The target was the DUF3558 domain-containing protein from Catellatospora.

Target sequence: MRTRLLALMAGGTLLAGCAGPGAAAHEQPPPPVTTPSPPVLSGACLLLDFPRIEQHLGAKLSISGAAVHQKTNTCVARPTDADLPELSISVTPSKADVAVFKDAMLPDGAKAVTGLGRVAYQQTRPAAKGRGPYVEVGWLAGNARLLVLKVTLPVGGDAGALAPEAVELAKEIDRAGV

Starting minibinder: MEEELDDDDDKSRLEFDGVLNIEQAEKLFESIVKSVLKESPIALKLEGKKTEEVDSEELLKKMAKEFKKWLKRYKKQ

A model of the two together, with the target as the first chain:
């Protein structure tokens, strides 16, 4: 009763053959779909190194999206099977100097970060309605670019505990040649 | 060896990598839009301009066009 009809599970596998003829012969299927297409990453996504992100944040990110809007290049990355954690980075050309950055752009409650670009801050936020907790690191790089790195955690995550690692990741991104 | 750079500038201002289906791309797109909406006032502040609301309707229209372009390419795979 249990498996009498499954005697040929293997049997089921064979025949696609007939279905295959049109294709089978094949010598070569071009690019398969079993793996995603080669990445066509541009702009800010070139700054993200998933192994380094895993090393600093403990998150295995595997999918990403890149966009350009009004000279700002944005990349967002996530795991394949989950919405969080999520990492985003934006890069914008900026002629602002340190004084303008300090006076106009520091978020309320931000902490100064030393050793990152010409001037930098970090800020953490707890979870709130409809969003996970996050850490944000913003800085003015030496090559006239403004960068903002943001890491959003699942509900229950501790953005304050993650902040030092997000800052170290930002320093690696800055050193790699933004 | 040669298709280097020329194609990227004009073909897409919105790209995804590693996605297995449209729903993953839609979720990434939503996050990209939220990020751009947040960063636009910051860019205005750095230029000494008021941080009034960004014209979010115009931004959404432009980004939706880019997503539709990506979707057409994805469906042609």
């Amino acid at each position: 009763m249990r498996t009498r009809l499954l005697a040929l599970m293997a049997g089921g596998t064979l025949l696609a053959g007939c279905a295959g003829p049109g294709a089978a012969a094949h010598e070569q299927p071009p690019p398969p779909v079993t793996t995603p297409s080669p990445p066509v990453l541009s702009g800010a996504c070139l700054l993200l190194d998933f192994p380094r992100i895993e090393q600093h944040l403990g998150a295995k990110l595997s999918i990403s999206g890149a966009a350009v809007h009004q000279k700002t290049n944005t990349c967002v990355a996530r795991p394949t099977d989950a919405d969080l954690p999520e990492l985003s980075i934006s890069v914008t050309p900026s002629k602002a100097d340190v004084a303008v950055f300090k006076d106009a752009m520091l978020p309320d409650g931000a902490k100064a970060v030393t050793g990152l670009g010409r001037v930098a801050y970090q800020q953490t936020r707890p979870a709130a309605k409809g969003r996970g907790p996050y850490v944000e690191v913003g800085w003015l790089a030496g090559n006239a670019r403004l960068l903002v790195l943001k890491v959003t955690l699942p509900v229950g995550g501790d953005a304050g505990a993650l902040a030092p690692e997000a800052v170290e990741l930002a320093k690696e991104i800055d050193r790699a040649g933004v | 060896m040669e298709e280097e750079l020329d194609d990227d500038d004009d073909k897409s201002r919105l790209e995804f990598d590693g996605v297995l289906n449209i729903e993953q791309a839609e979720k990434l797109f939503e996050s990209i839009v939220k990020s751009v909406l947040k960063e636009s006032p910051i860019a205005l502040k750095l230029e000494g301009k008021k941080t009034e609301e960004v014209d979010s309707e115009e931004l959404l229209k432009k980004m939706a066009k880019e997503f539709k372009k990506w979707l057409k390419r994805y469906k042609k795979q």

All structures and changes in binding described here were computed, not measured.

The first variant was R13V+Q24V. In the parent, binder R13 paired its backbone with target V68, while Q24 lay against target I63 and hydrogen-bonded to the backbone of target T80. With these edits, the binder was predicted to bind much less readily. V13 kept the backbone pairing, but V24 only grazed target I63, R78 and T80, the binder shifted, and its K27 no longer rested on target D83. Valine may have been too short at either site, although their effects were not separated.

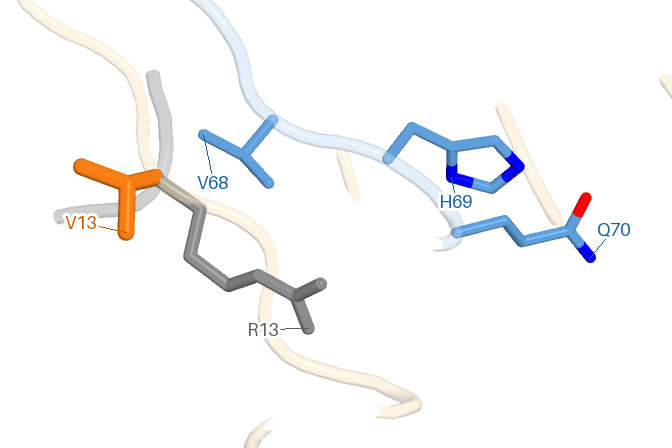
R13→V near target V68, H69 and Q70, with the old side chain gray, the new one orange and target residues blue. Throughout, dashed lines are the polar contacts of just the one model drawn; a bond that most other predictions lack is treated as absent in the text.

In L20A+K45N, the replaced leucine had touched target T80 and the lysine target A104. Modelled in complex with the target, this variant seemed a weaker binder. A20 made no lasting contact and N45 scarcely reached target A104. Binder K27 also lost its packing on target D83, and binder K38 its salt bridge to target E136. Shortening both side chains probably removed support from the two ends of the first helix.

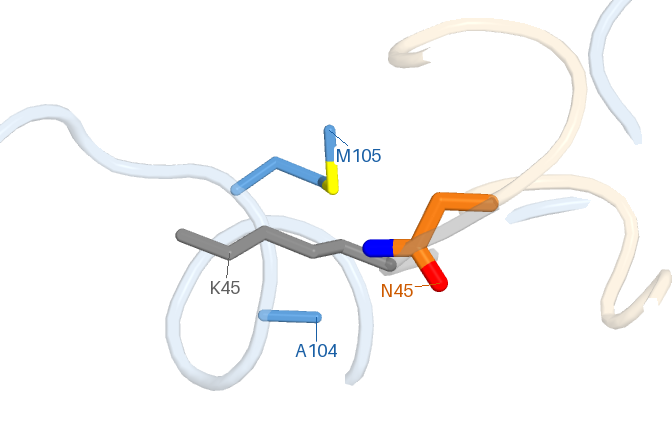
K45→N beside target A104 and M105.

L14P+I42V+L59F changed binder residues that lay against target A67, M105 and H69, respectively. Following these edits, the predicted complex was far less stable. V42 and F59 kept their partners, whereas P14 only brushed target A66. The binder moved, gaining contacts with target G65, T74 and T92, while its Q24 left target I63 and its S31 stopped packing on target V76. Proline lacks a backbone NH and fits poorly within a strand, making it the likeliest cause.

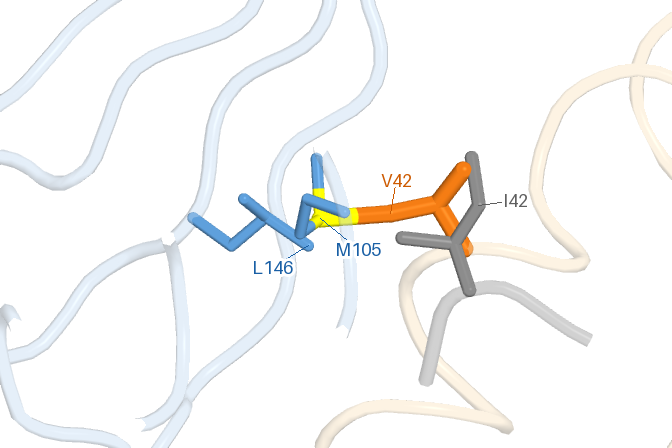
I42→V beside target M105 and L146.

L14M+L28D altered the binder's contact with target A67 together with a helix leucine that nestled among target I63, S64, V76 and R78. In silico, affinity declined sharply relative to the parent. No reliable binding arrangement emerged, so new contacts could not be assigned. Burying a carboxylate against a largely nonpolar patch would be costly, even with an arginine nearby, and this seemed more disruptive than exchanging leucine for methionine.

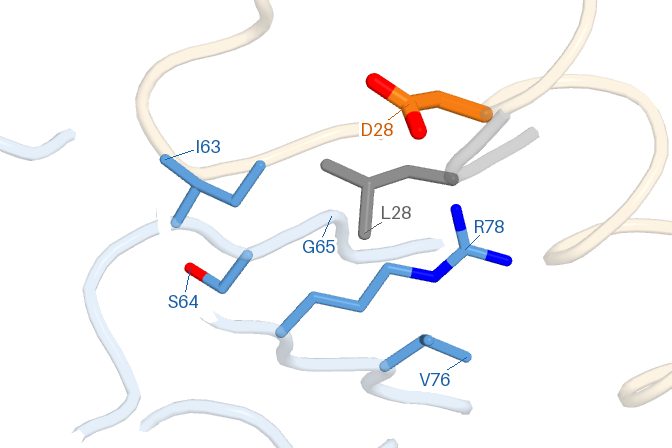
L28→D laid onto the parent's pose, among target I63, S64, G65, V76 and R78.

R13S+F16E edited the binder's strand, where R13 paired with target V68 and F16 covered target G65. The resulting binder was expected to engage the target much less readily, and it could not be placed with confidence. Glycine leaves a hollow on a sheet that an aromatic ring can fill, so replacing the ring with a charge plausibly undermined the strand pairing. Serine may also have contributed.

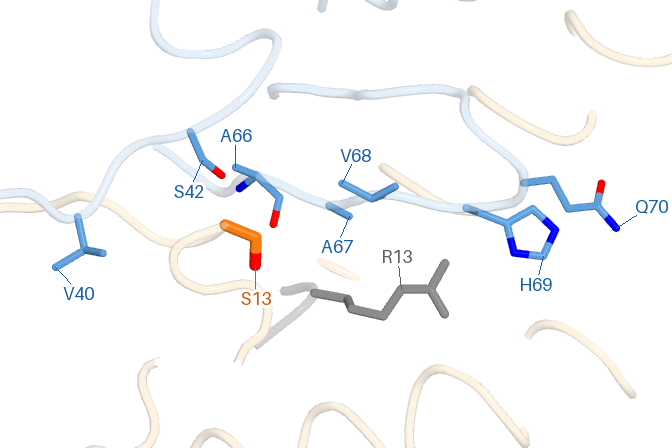
R13→S laid onto the parent's pose, with target V40, S42 and A66 through Q70.

In Q24W+K38Y+E39D, the glutamine had contacted target I63 and T80. The lysine had formed a salt bridge with target E136, close to the like-charged target K150, and the glutamate had leaned on target V148. In the model, this variant appeared to be a weaker binder. W24 still touched target I63 and T80 but lacked the hydrogen bond, and binder K27 lost its packing on target D83. Y38 hardly met target K150, while D39 traded target V148 for a hydrogen bond to target S90. That bond apparently did not make up for the lost salt bridge and packing.

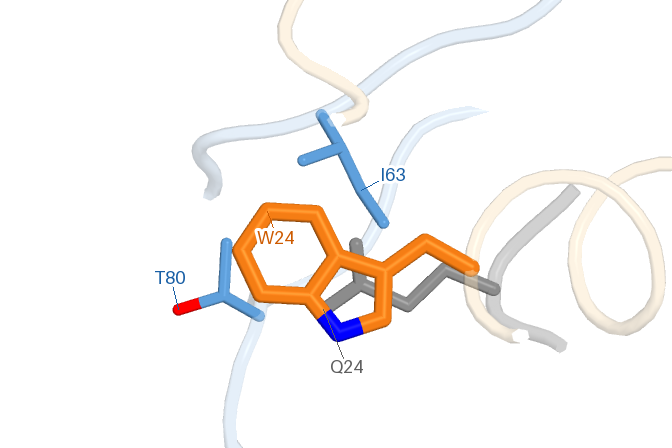
Q24→W beside target I63 and T80.

F16S+S31R+I42D replaced the ring over target G65, a serine that touched target V76 and hydrogen-bonded to target R78 and E86, and an isoleucine against target M105. After these edits, the computed complex was much less stable. No dependable pose was found. Each edit had a plausible cost: S16 removed nonpolar cover, R31 brought bulk and positive charge to a site beside a target arginine, and D42 put a charge where a methionine had packed.

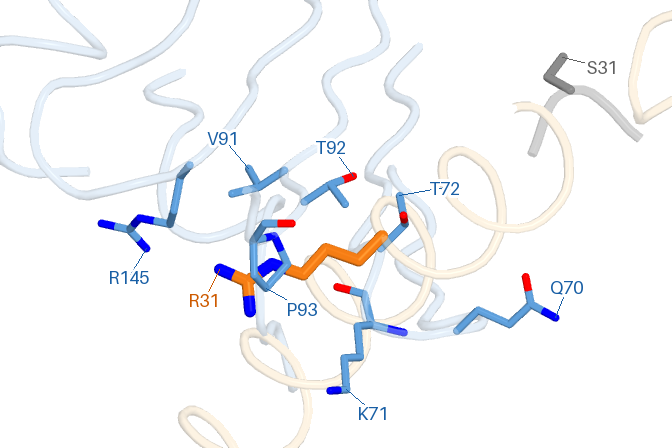
S31→R laid onto the parent's pose, with target Q70, K71, T72, V91, T92, P93 and R145.

L14V+K38S changed the binder residues that touched target A67 and formed the salt bridge with target E136. Predicted affinity fell below that of the parent. V14 only skimmed target A66 and A67, S38 had no persistent partner, and binder S31 stopped packing on target V76. The E136 salt bridge had also been lost in earlier weakened variants, which suggested that it mattered, although the shorter residue at position 14 could share responsibility.

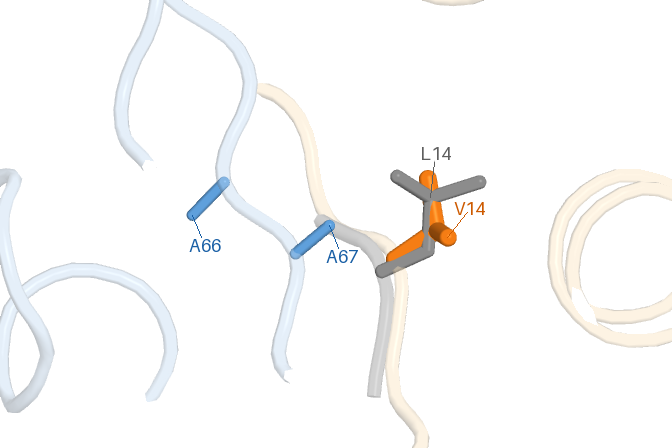
L14→V beside target A66 and A67.

Q24L+E39L placed leucines where the binder had contacted target I63 and T80, and target V148. This binder was predicted to bind about as readily as before. L24 kept target I63 without the T80 hydrogen bond, and L39 lightly touched target S90 and V148. Binder D17 no longer packed on target L41, nor K27 on target D83, and K27 came near the like-charged target R78. The hydrogen bond and the D83 packing thus seemed dispensable here, and their loss alone was unlikely to explain the earlier declines. The parent was retained.

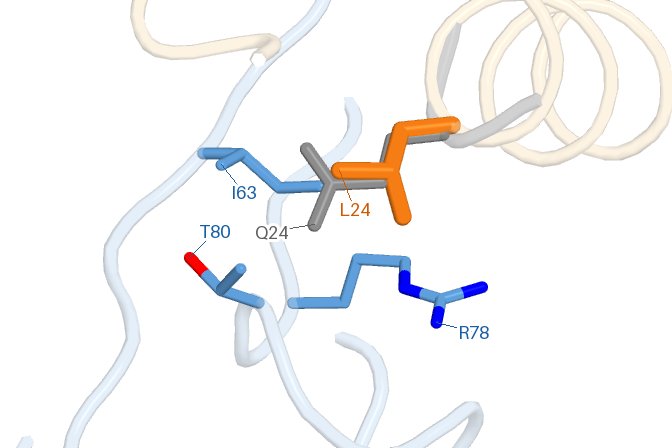
Q24→L beside target I63, R78 and T80.

In D17A+E39Q, the aspartate had rested on target L41 and paired its backbone with target S64, while the glutamate had rested on target V148. Modelled with the target, the variant was seemingly a stronger binder. The pose shifted, but A17 and Q39 kept the same partners, so the contacts did not explain the gain. Both edits removed a negative charge beside a nonpolar target residue, which may have lowered the cost of shedding water. This variant became the parent.

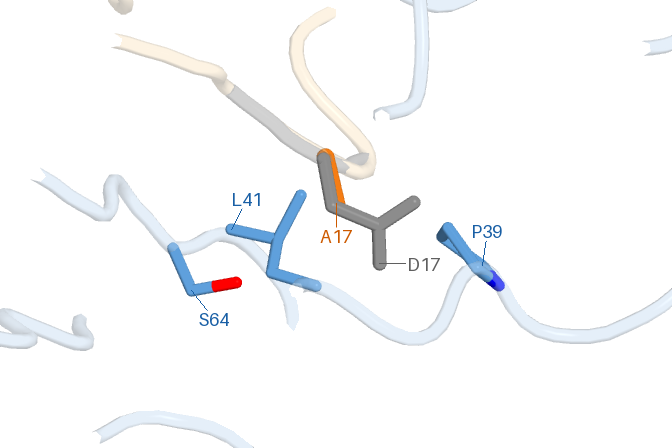
D17→A near target P39, L41 and S64, with the old binder laid onto the new pose.

R13K+K75R changed the binder residue paired with target V68 and a second-helix residue with no regular target contact. Following these edits, the modelled complex was about equally stable. K13 preserved the backbone pairing and R75 remained without a partner. Both exchanges kept a long, positively charged side chain, which probably accounted for the tolerance. Neither was carried forward from this variant.

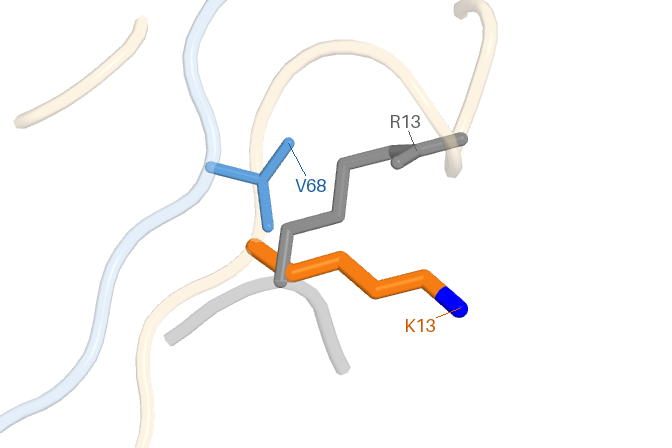
R13→K beside target V68.

Of the binder residues edited in I22P+I32T+Q77K, only I32 had steadily touched the target, at G65 and V76. In silico, affinity dropped far below the parent's. T32 kept target V76 but lost G65, and P22 and K77 made no steady contact. The binder shifted so that its strand gained packing on target V40 and A67, while its first helix lost contacts from Q24 to target I63 and from S31 to target V76, along with the salt bridge from K27 to target D83. The smaller, more polar threonine may have loosened the helix's seating, and proline may have altered its start.

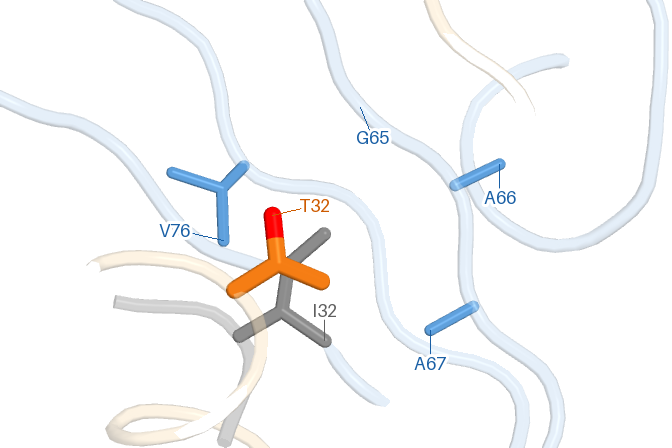
I32→T beside target G65, A66, A67 and V76.

In E2R+S12T+R13K, binder E2 and S12 had lacked stable target contacts, and R13 had paired with target V68. So edited, the binder was predicted to bind more readily. T12 hydrogen-bonded to target H69, K13 kept the pairing, and R2 had no steady partner. As the pose adjusted, binder E15 gained a hydrogen bond to target S42, and binder L20 moved from target T80 to I63. Threonine favors strands and may have steadied this one. R13K had made little difference alongside K75R, which pointed toward S12T, but a charge effect from E2R could not be excluded. This variant became the parent.

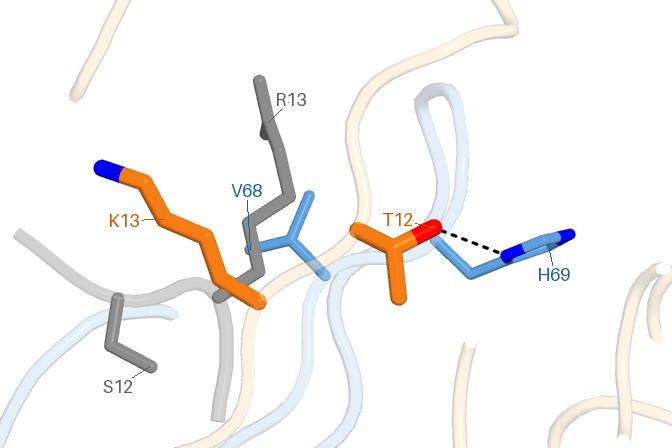
R13→K and S12→T beside target V68 and H69.

D6N+D8S edited the binder's acidic N-terminal loop, where D6 had no consistent contact and D8 grazed target Q70 and K71. In the modelled complex, this variant seemed no different as a binder. N6 lay against target V68 and hydrogen-bonded with target Q70 and N73, while S8 remained marginal. Binder A17 gained target P39, but E15 lost its bond to target S42. The cost of ordering a flexible loop may have offset the added contacts, and the parent was kept.

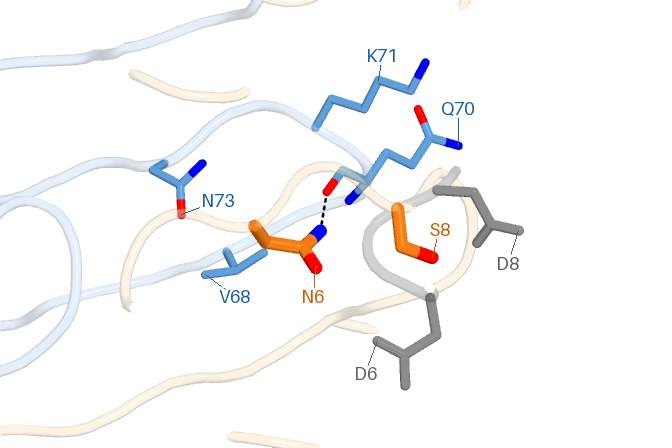
D6→N and D8→S near target V68, Q70, K71 and N73, with the old binder laid onto the new pose.

In E15W+K34W+K62Y, binder E15 had hydrogen-bonded to target S42 and paired with target A66, K34 had no steady partner, and K62 had brushed target H69. With these edits, the predicted complex was less stable. W15 kept the backbone pairing but exchanged the S42 bond for packing on target P38 and P39. W34 touched the target's R2, and Y62 lay on target H69. The binder shifted, its I32 gaining target A66 while its L20 left target I63 and its Q39 left target V148. The bulky rings may have made peripheral contacts at the expense of the existing fit.

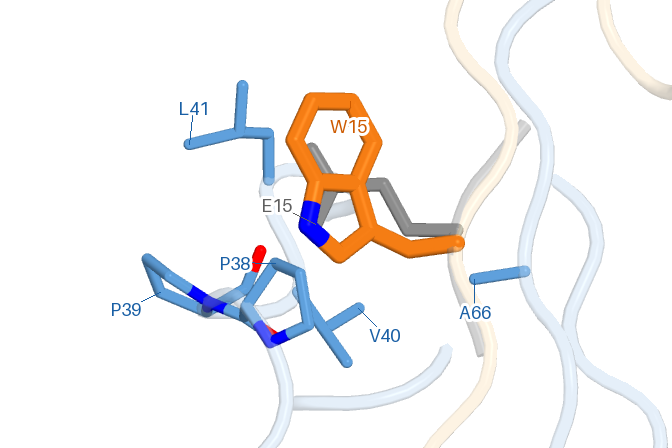
E15→W near target P38, P39, V40, L41 and A66, with the old binder laid onto the new pose.

The best design overall carried E2R+S12T+R13K+D17A+E39Q. It was predicted to bind far better than the starting design, with a confidently modelled interface.

Final sequence: MREELDDDDDKTKLEFAGVLNIEQAEKLFESIVKSVLKQSPIALKLEGKKTEEVDSEELLKKMAKEFKKWLKRYKKQ

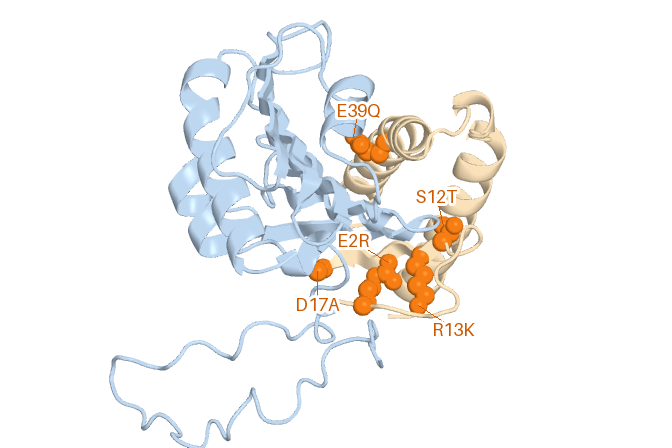
The final complex, with the target pale blue, the binder pale orange and side chains that differ from the start shown as orange spheres.

Taken together, the predictions favored a binder strand whose backbone paired with target S64, A66, V68 and Q70 through positions 17, 15, 13 and 11. Along it, they favored threonine at 12 for target H69, lysine or arginine at 13, leucine at 14, glutamate at 15 near target S42, phenylalanine at 16 over target G65, and alanine at 17 beside target L41.

On the adjoining loop and helix, the preferred design used nonpolar L20, L28 and I32 to cover target I63, G65 and V76, and I42 and L46 to meet the patch around target M105. The small, polar S31 bonded to target R78 and E86, while K27 and K38 supplied positive charges for target D83 and E136. Position 24 accepted glutamine or leucine against target I63, and neutral glutamine at 39 suited target V148. The predictions disfavored acidic residues on nonpolar patches, proline within the strand or first helix, shortened contact side chains, and added aromatic bulk at the rim. Because every variant combined edits, these preferences for individual positions remained inferences.